The target is a DUF4440 domain-containing protein from Bacteroidota. The binding site spans several of its strands, the loops beside them and part of a helix.

Target sequence: MRLLFTIGLFFTSLMVVAQTNEAKLATTIKEFHQSLVKKNTVSINQQTDKALSYGHSNGWIETKAEMIKNLETGYTSYKSIKEDSLQVTINENLAHARFVGDYEVSLNGGNAVVYHLKVLEVWVKKGKRWLLFARQAVR

Starting design, a 70-residue minibinder: MTEEERAKQIAFAERMAARFIEHHKEENNFTDEDKEEILQIMVEYTDQPEMQEKLQEFAERHGLKIKFGI

Modelled complex:
């Protein structure tokens, strides 16, 4: 009877940890999207890999430095980002996330426009931290 | 649309076009004809997501490099 309780407690703890890994990354992804909305470039720098490739639905690709500069100057202003159907898949130190996103964005000092996008994000784990490595959106 | 509303729309598009040209001037040599076409796209596609596609098509026709998308 004592061994069965110990085994049951161990399985419960293991299930929570496994579910927590994907759920933690999903939370990190949503935090990154809110960093874009808030123009929190300190957080963005910590959440993104130095080799980031940020692909837009029209084929424009930003580097990490370009993305941060465009946020800082106000060329790009994310008013809101809403994720739907967010699915995260982890394979060792690599992950991909897929979602449908409503991006409300002002570009080039224009009025905010809502873009409905299908998004892929690739995340890489370096040490204990997940970093955005690539993003691509399509319409 | 009133004459006043149309004039405000054109003035807004003129400011957007000037900002767009300034943002891209380091990578491109815009002709006067390029600047006029950019303005016409921004007037026609104001507040429309299709504007990014029209600007991209224009850039491809003219061998220009632009940074305007989501």
């Amino acid at each position: 009877m004592r061994l069965l309780f110990t085994i049951g407690l161990f399985f419960t703890s293991l299930m929570v940890v496994a579910q927590t890994n994907e759920a933690k990354l999903a939370t990190t992804i949503k935090e990154f999207h809110q960093s874009l909305v808030k123009k929190n470039t300190v957080s963005i720098n910590q959440q993104t890999d130095k080799a980031l490739s940020y692909g837009h639905s029209n084929g424009w690709i930003e580097t990490k430095a370009e993305m941060i500069k465009n946020l800082e100057t106000g060329y790009t202003s994310y008013k809101s980002i809403k994720e739907d159907s967010l699915q995260v898949t982890i394979n060792e130190n690599l992950a991909h996330a897929r979602f449908v996103g409503d991006y409300e964005v002002s570009l080039n000092g224009g009025n905010a426009v809502v873009y409905h996008l299908k998004v892929l994000e690739v995340w890489v784990k370096k040490g204990k931290r997940w970093l955005l490595f690539a993003r691509q959106a399509v319409r | 649309m009133t004459e006043e509303e149309r004039a405000k729309q054109i003035a807004f598009a003129e400011r957007m076009a000037a900002r767009f040209i300034e943002h891209h001037k380091e990578e491109n040599n815009f002709t006067d004809e390029d600047k006029e076409e950019i303005l016409q796209i921004m007037v026609e596609y104001t507040d429309q997501p299709e504007m990014q596609e029209k600007l991209q098509e224009f850039a491809e026709r003219h061998g220009l490099k632009i940074k305007f998308g989501i």

The binder's first helix lies along the target's N108 to N111 loop and reaches Y75. Its middle section meets target N111, V113, Y115 and R139, and its tail runs past target W60 and H56 into a hydrophobic patch formed by Y103, V105, L107, Y115 and L117.

Nothing here is measured in a lab: both the structures and the effects are computed predictions. Each trial is built on and compared with the reference, meaning the best design so far.

When you put F12K+E53Q into the binder, predicted affinity for the target falls sharply. Binder F12 rests against target G110 and N111, whereas lysine only grazes N111. Binder E53 forms a salt bridge with target R139, and neutral glutamine finds no lasting partner, although binder Q52 picks up a hydrogen bond to that arginine. The lost packing, the lost charge or both could be responsible.

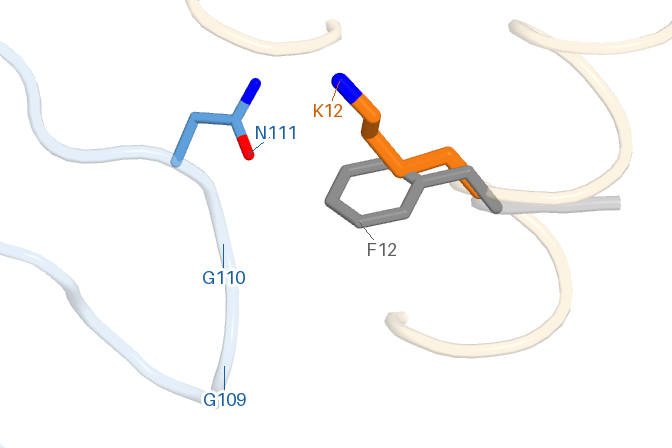
F12K beside target G109, G110 and N111, with the old side chain in gray, the new one in orange and target residues in blue. In every panel, a dashed line is a polar contact in that particular model; the discussion ignores those that don't recur across predictions.

The outcome of D47L is a large predicted loss of binding. Binder D47 sits in a loop, where it touches and hydrogen bonds to target N111. With leucine there, the binder cannot be placed reliably. A leucine side chain cannot hydrogen bond, so this polar link plausibly helps position the loop.

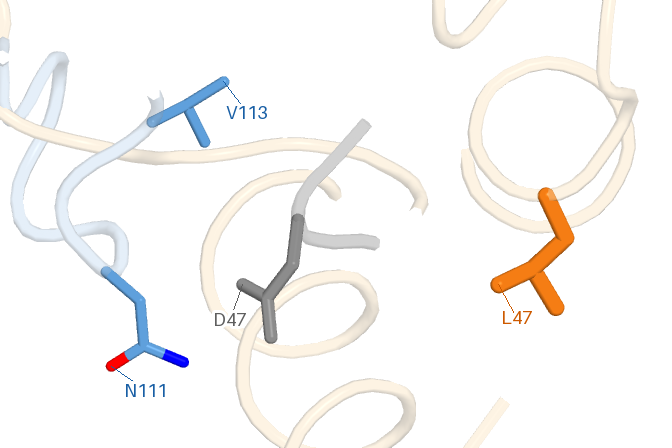
D47L overlaid on the reference pose, near target N111 and V113.

Bottom line on I70V: improved predicted binding. The binder's terminal residue keeps its backbone hydrogen bonds to target H56 and R135 and touches the same hydrophobic patch. Valine is branched like isoleucine but one carbon smaller, and the unchanged contacts don't explain the gain. I70V is carried forward in the new reference.

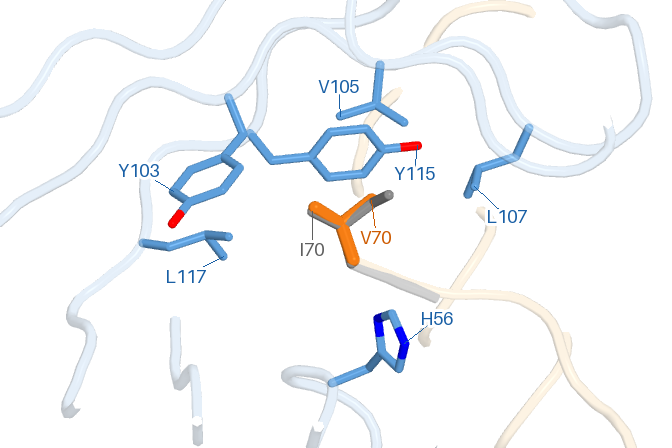
I70V among target H56, Y103, V105, L107, Y115 and L117.

Put H23I+E53Q into the binder and modelled affinity drops steeply. In the first helix, isoleucine leans on target Y75 as histidine does. In the third, Q53 gives up the salt bridge to target R139 and merely brushes S57 and N58. Binder Q52 also loses target Y115, and binder V70 loses target Y103. The missing charge is again a suspect, but it isn't isolated.

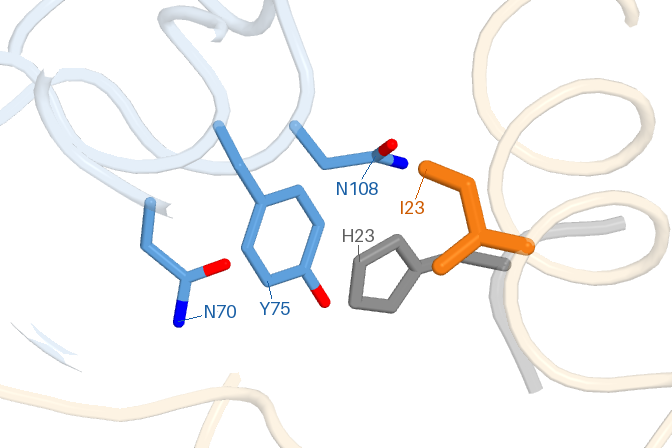
H23I with target N70, Y75 and N108.

The outcome of H23E+E53Q is a heavy loss of computed binding. No dependable pose emerges, so there are no new contacts to read. The pair puts an acid where binder H23 meets the ring of target Y75 and removes the acid facing target R139, and either could hurt.

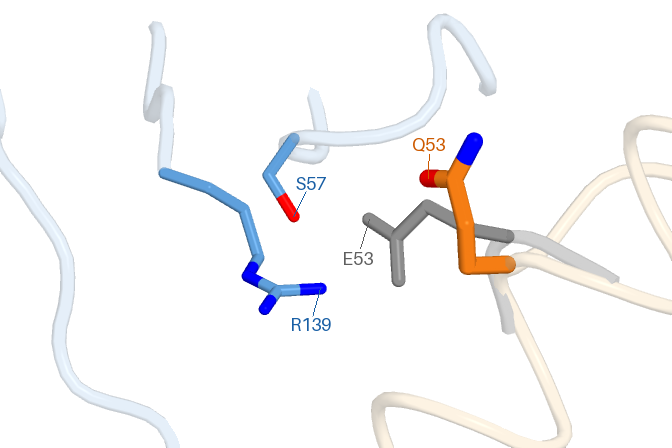
E53Q superimposed on the reference pose, beside target S57 and R139.

Bottom line on H23L: much poorer predicted binding. Leucine still touches target Y75, but binder Q52 and V70 again lose target Y115 and Y103, respectively. Replacing the histidine is therefore damaging even with binder E53 intact. Its flat, polar ring may seat the helix in a way leucine cannot, though the local contacts don't show how.

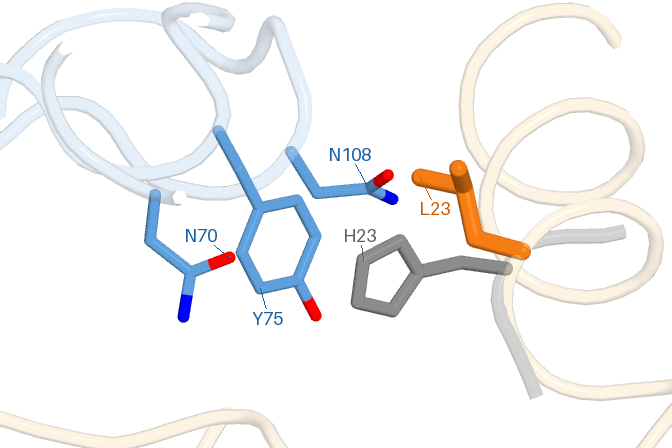
H23L next to target N70, Y75 and N108.

When you introduce F20I+V70L, expected affinity falls a long way. In the reference, binder F20 skims target N108 while binder V70 occupies the hydrophobic patch. The variant has no trustworthy placement. Leucine's different branching may fit the patch badly, or isoleucine may disturb the first helix, and this trial can't separate the two.

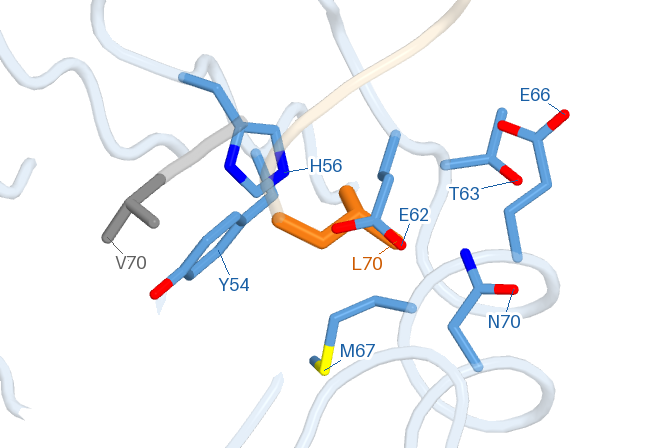
V70L laid onto the reference pose, with target Y54, H56, E62, E66 and N70 among the residues drawn.

The outcome of H23F+P49M is a major loss of predicted binding. Locally, little looks amiss: binder F23 touches target Y75 and now N70, and binder M49 keeps proline's contacts with target V113 and Y115. However, binder F12 and D47 both let go of target N111, while binder Q48 moves against it. Removing proline may loosen that binder loop, but losing histidine could be enough, given H23L.

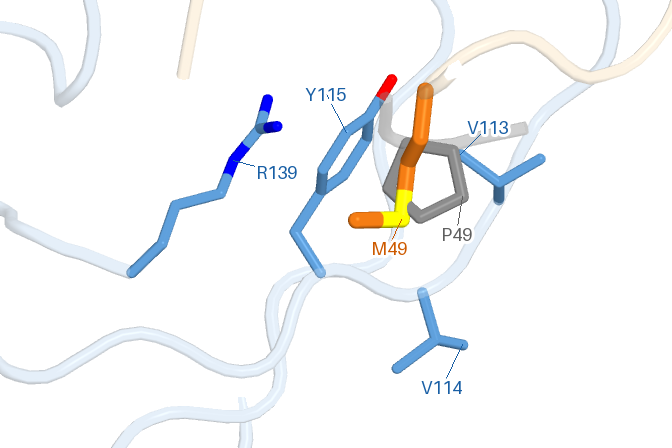
P49M alongside target V113, V114, Y115 and R139.

Bottom line on K67F: poorer modelled binding. In the binder's tail, K67 lies against target W60 and forms a salt bridge with target E66. Phenylalanine keeps the W60 contact and the backbone hydrogen bond to target Y75, but sets an uncharged ring against the acids E62 and E66. Lysine probably suits this spot because it offers both a greasy stem and a positive tip.

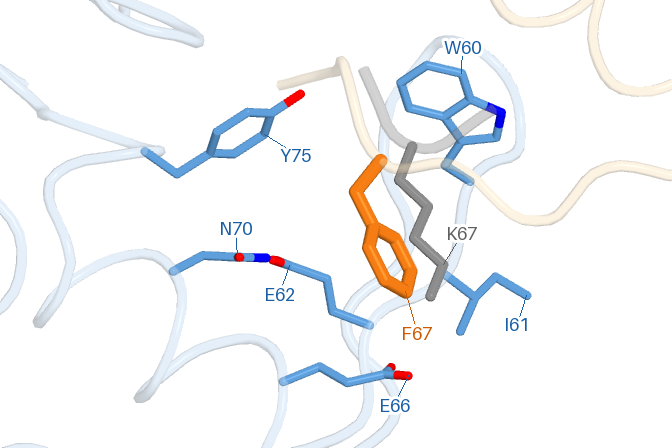
K67F near target W60, E62, E66 and Y75.

With E53A in the binder, predicted affinity falls. Alanine loses the salt bridge to target R139 and makes no stable contact of its own. Farther off, binder D47 releases target N111, while binder F20 gains contact with target N108. This single change supports a role for the acid, though the drop is smaller than in the pairs containing E53Q.

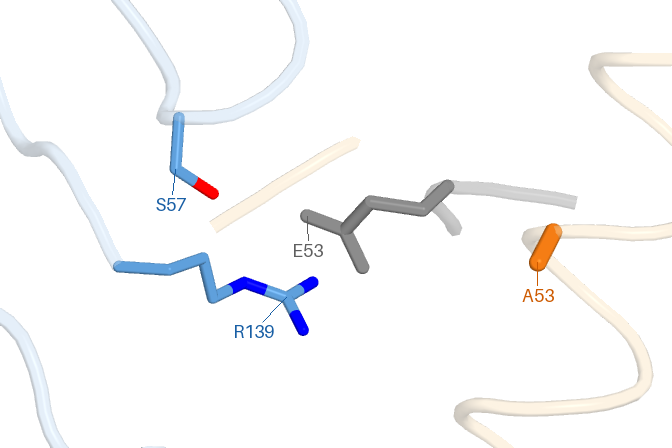
E53A with target S57 and R139.

The outcome of R19S+G69S is a severe loss of computed binding. In the reference, binder R19 hydrogen bonds to the backbone of target N108 and G109, and the backbone of binder G69 bonds to target H56. The variant's position is too uncertain to interpret. Serine may be too short to replace arginine, or too bulky or restrictive to replace glycine.

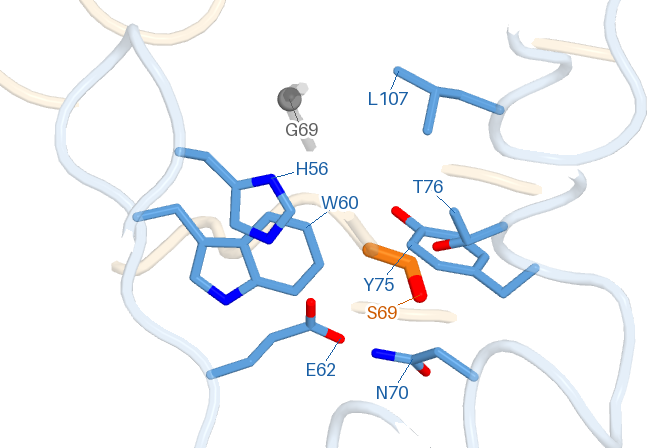
G69S overlaid on the reference pose, with target H56, W60, Y75 and L107.

Bottom line on Q52P+F68I: improved predicted binding. Early in the third helix, P52 stays against target Y115 and trades glutamine's hydrogen bond to target S57 for a backbone one to N58. In the tail, I68 keeps the backbone bond to target N58 and the packing against L107, but leaves N108, which binder M16 and F20 now engage more. Proline may steady the start of the helix, and isoleucine may make room for the target loop. Neither can take sole credit, and both join the reference.

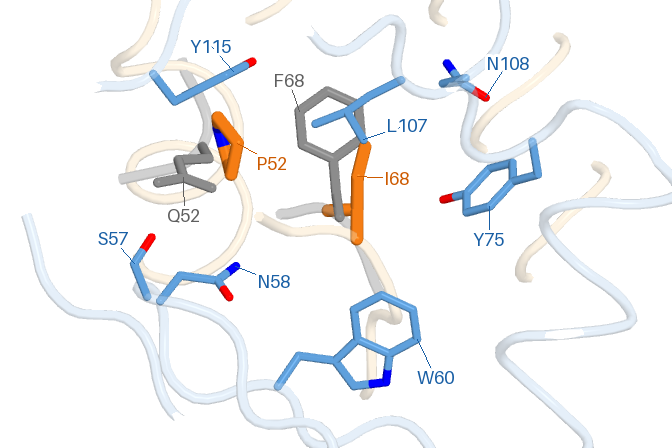
Q52P+F68I amid target S57, N58, L107, N108 and Y115.

When you put P52A into this reference, expected affinity falls. Alanine loses proline's packing against target Y115 and its backbone bond to N58, leaving only faint contact with target N58 and L107. That suggests the proline ring is useful, through its shape, its rigidity or both.

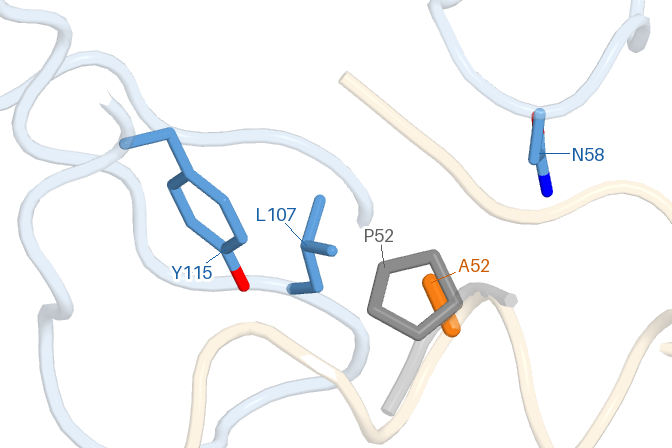
P52A beside target N58, L107 and Y115.

The outcome of P49D+K67Y is a large loss of modelled binding, with no convincing docked arrangement. Aspartate brings a charge to where binder P49 rests on the nonpolar surfaces of target V113 and Y115. Tyrosine removes the positive charge near target E66, as phenylalanine does. Both are plausible liabilities.

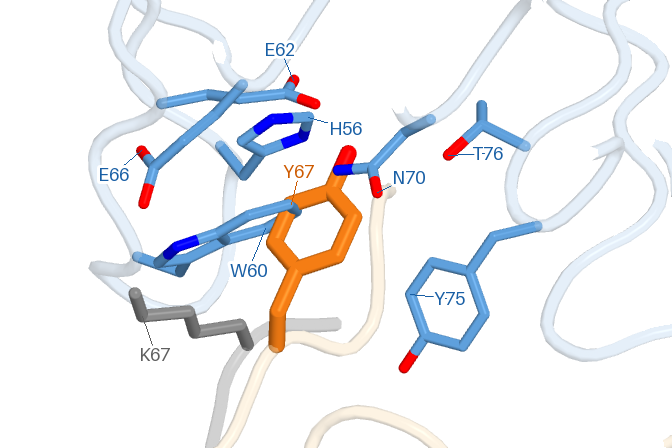
K67Y superimposed on the reference pose, near target W60, E62, E66 and Y75.

Bottom line on V70I: predicted binding is essentially unaffected. Isoleucine keeps the hydrophobic contacts and the bond to target H56, swaps the backbone bond to target R135 for one to S57, and reaches R139. Meanwhile, binder P52 loses target N58 and Y115. These shifts may cancel, and valine's earlier advantage seems to depend on the surrounding sequence. The reference keeps V70.

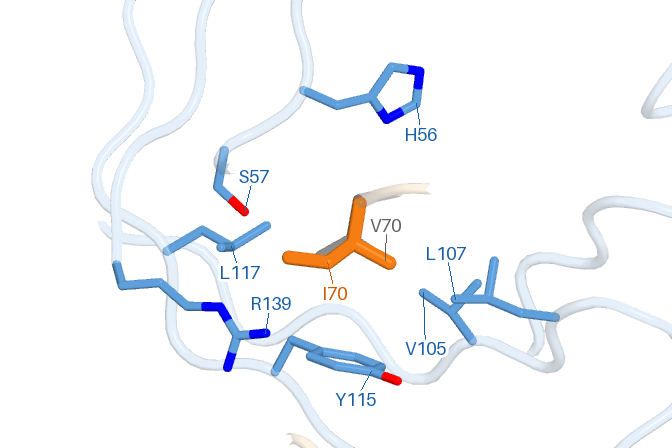
V70I among target H56, S57, V105, L107, Y115, L117 and R139.

Put K67V+G69E into the binder and computed affinity plunges. The binder has no reliable pose, so the explanation rests on the old contacts. Valine lacks lysine's reach and charge toward target W60 and E66, while glutamate adds bulk and negative charge where glycine lies close to target H56. Either could unseat the tail.

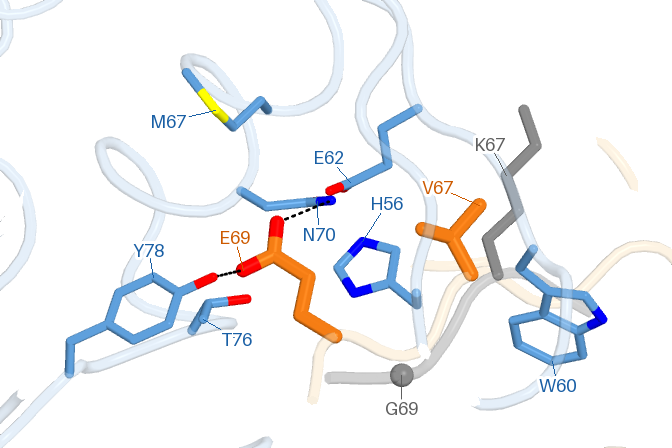
K67V+G69E with target H56, W60, E62 and N70.

The outcome of Q48I+I68A is a steep loss of predicted binding, and the complex is again poorly defined. Binder Q48 only brushes target V113 and Y115, whereas binder I68 sits against target L107. Cutting away that hydrophobic side chain is a tempting explanation, but an effect of I48 on its loop can't be excluded.

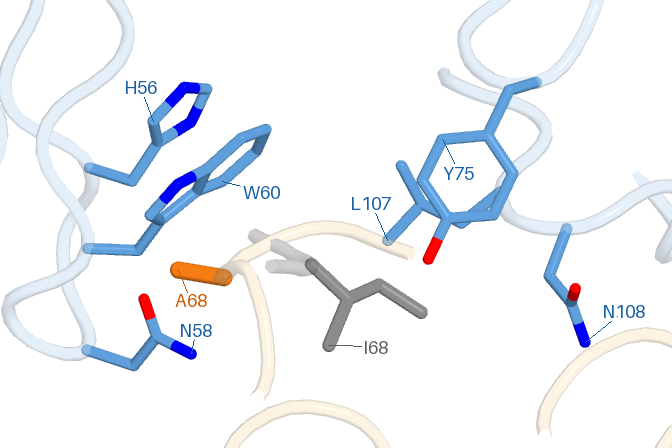
I68A laid onto the reference pose, near target N58, Y75, L107 and N108.

Bottom line on F20L+M42F: improved modelled binding. Binder L20 keeps the backbone hydrogen bond to target N108 and adds packing against it. Position 42, in the binder's second helix, hardly reaches N108 before or after. Elsewhere, binder R19 bonds to the backbone of target T73, binder P49 gains a backbone bond to target R139, and binder I68 meets target Y75, while some contacts go, including binder P52's bond to target N58. The helices may have settled differently, with neither change isolated as the cause. Both are kept.

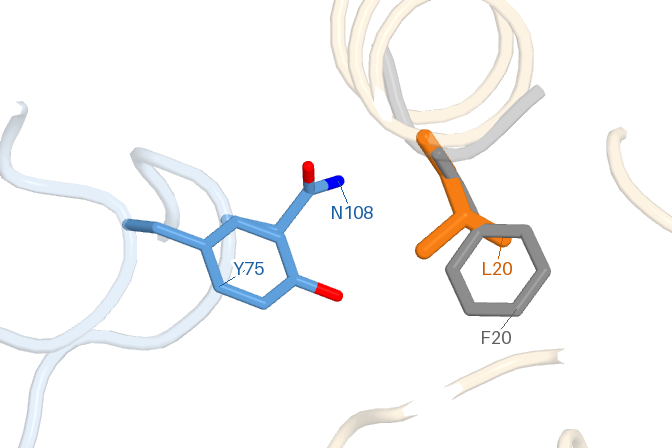
F20L next to target Y75 and N108.

The best design overall thus carries F20L+M42F+Q52P+F68I+I70V. It is predicted to bind far better than the start, and its interface is modelled with confidence.

Final sequence: MTEEERAKQIAFAERMAARLIEHHKEENNFTDEDKEEILQIFVEYTDQPEMPEKLQEFAERHGLKIKIGV

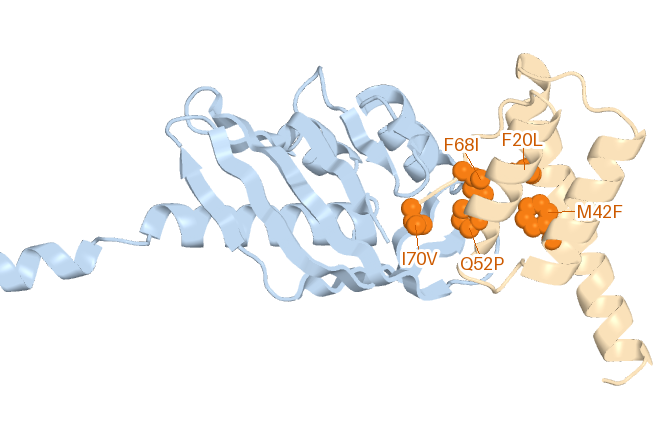
The final complex, with the target in pale blue, the binder in pale orange and the side chains that differ from the start as orange spheres.

For this target, the predictions favor a binder tail whose backbone hydrogen bonds to target Y75, N58, H56 and R135. Along it, they favor isoleucine at 68 against target L107 and Y75, glycine at 69, and valine or isoleucine at 70 in the hydrophobic patch, though the evidence for 68 and 69 comes only from paired changes. Lysine at 67 beats phenylalanine beside target W60, but its salt bridge is absent from the final model, so charge may not be the whole reason.

Elsewhere on the binder, single changes support histidine at 23 against target Y75, aspartate at 47 for target N111, proline at 52 on target Y115 and glutamate at 53 opposite target R139. Paired changes more tentatively favor F12, R19 and L20 along the target's N108 loop, F42 in the second helix, and P49 on target V113 and Y115.

The main thing to avoid is trading the binder's polar contacts at 23, 47, 53 and 67 for hydrophobic ones. Predicted binding falls at each, even where the replacement still touches the same target residues.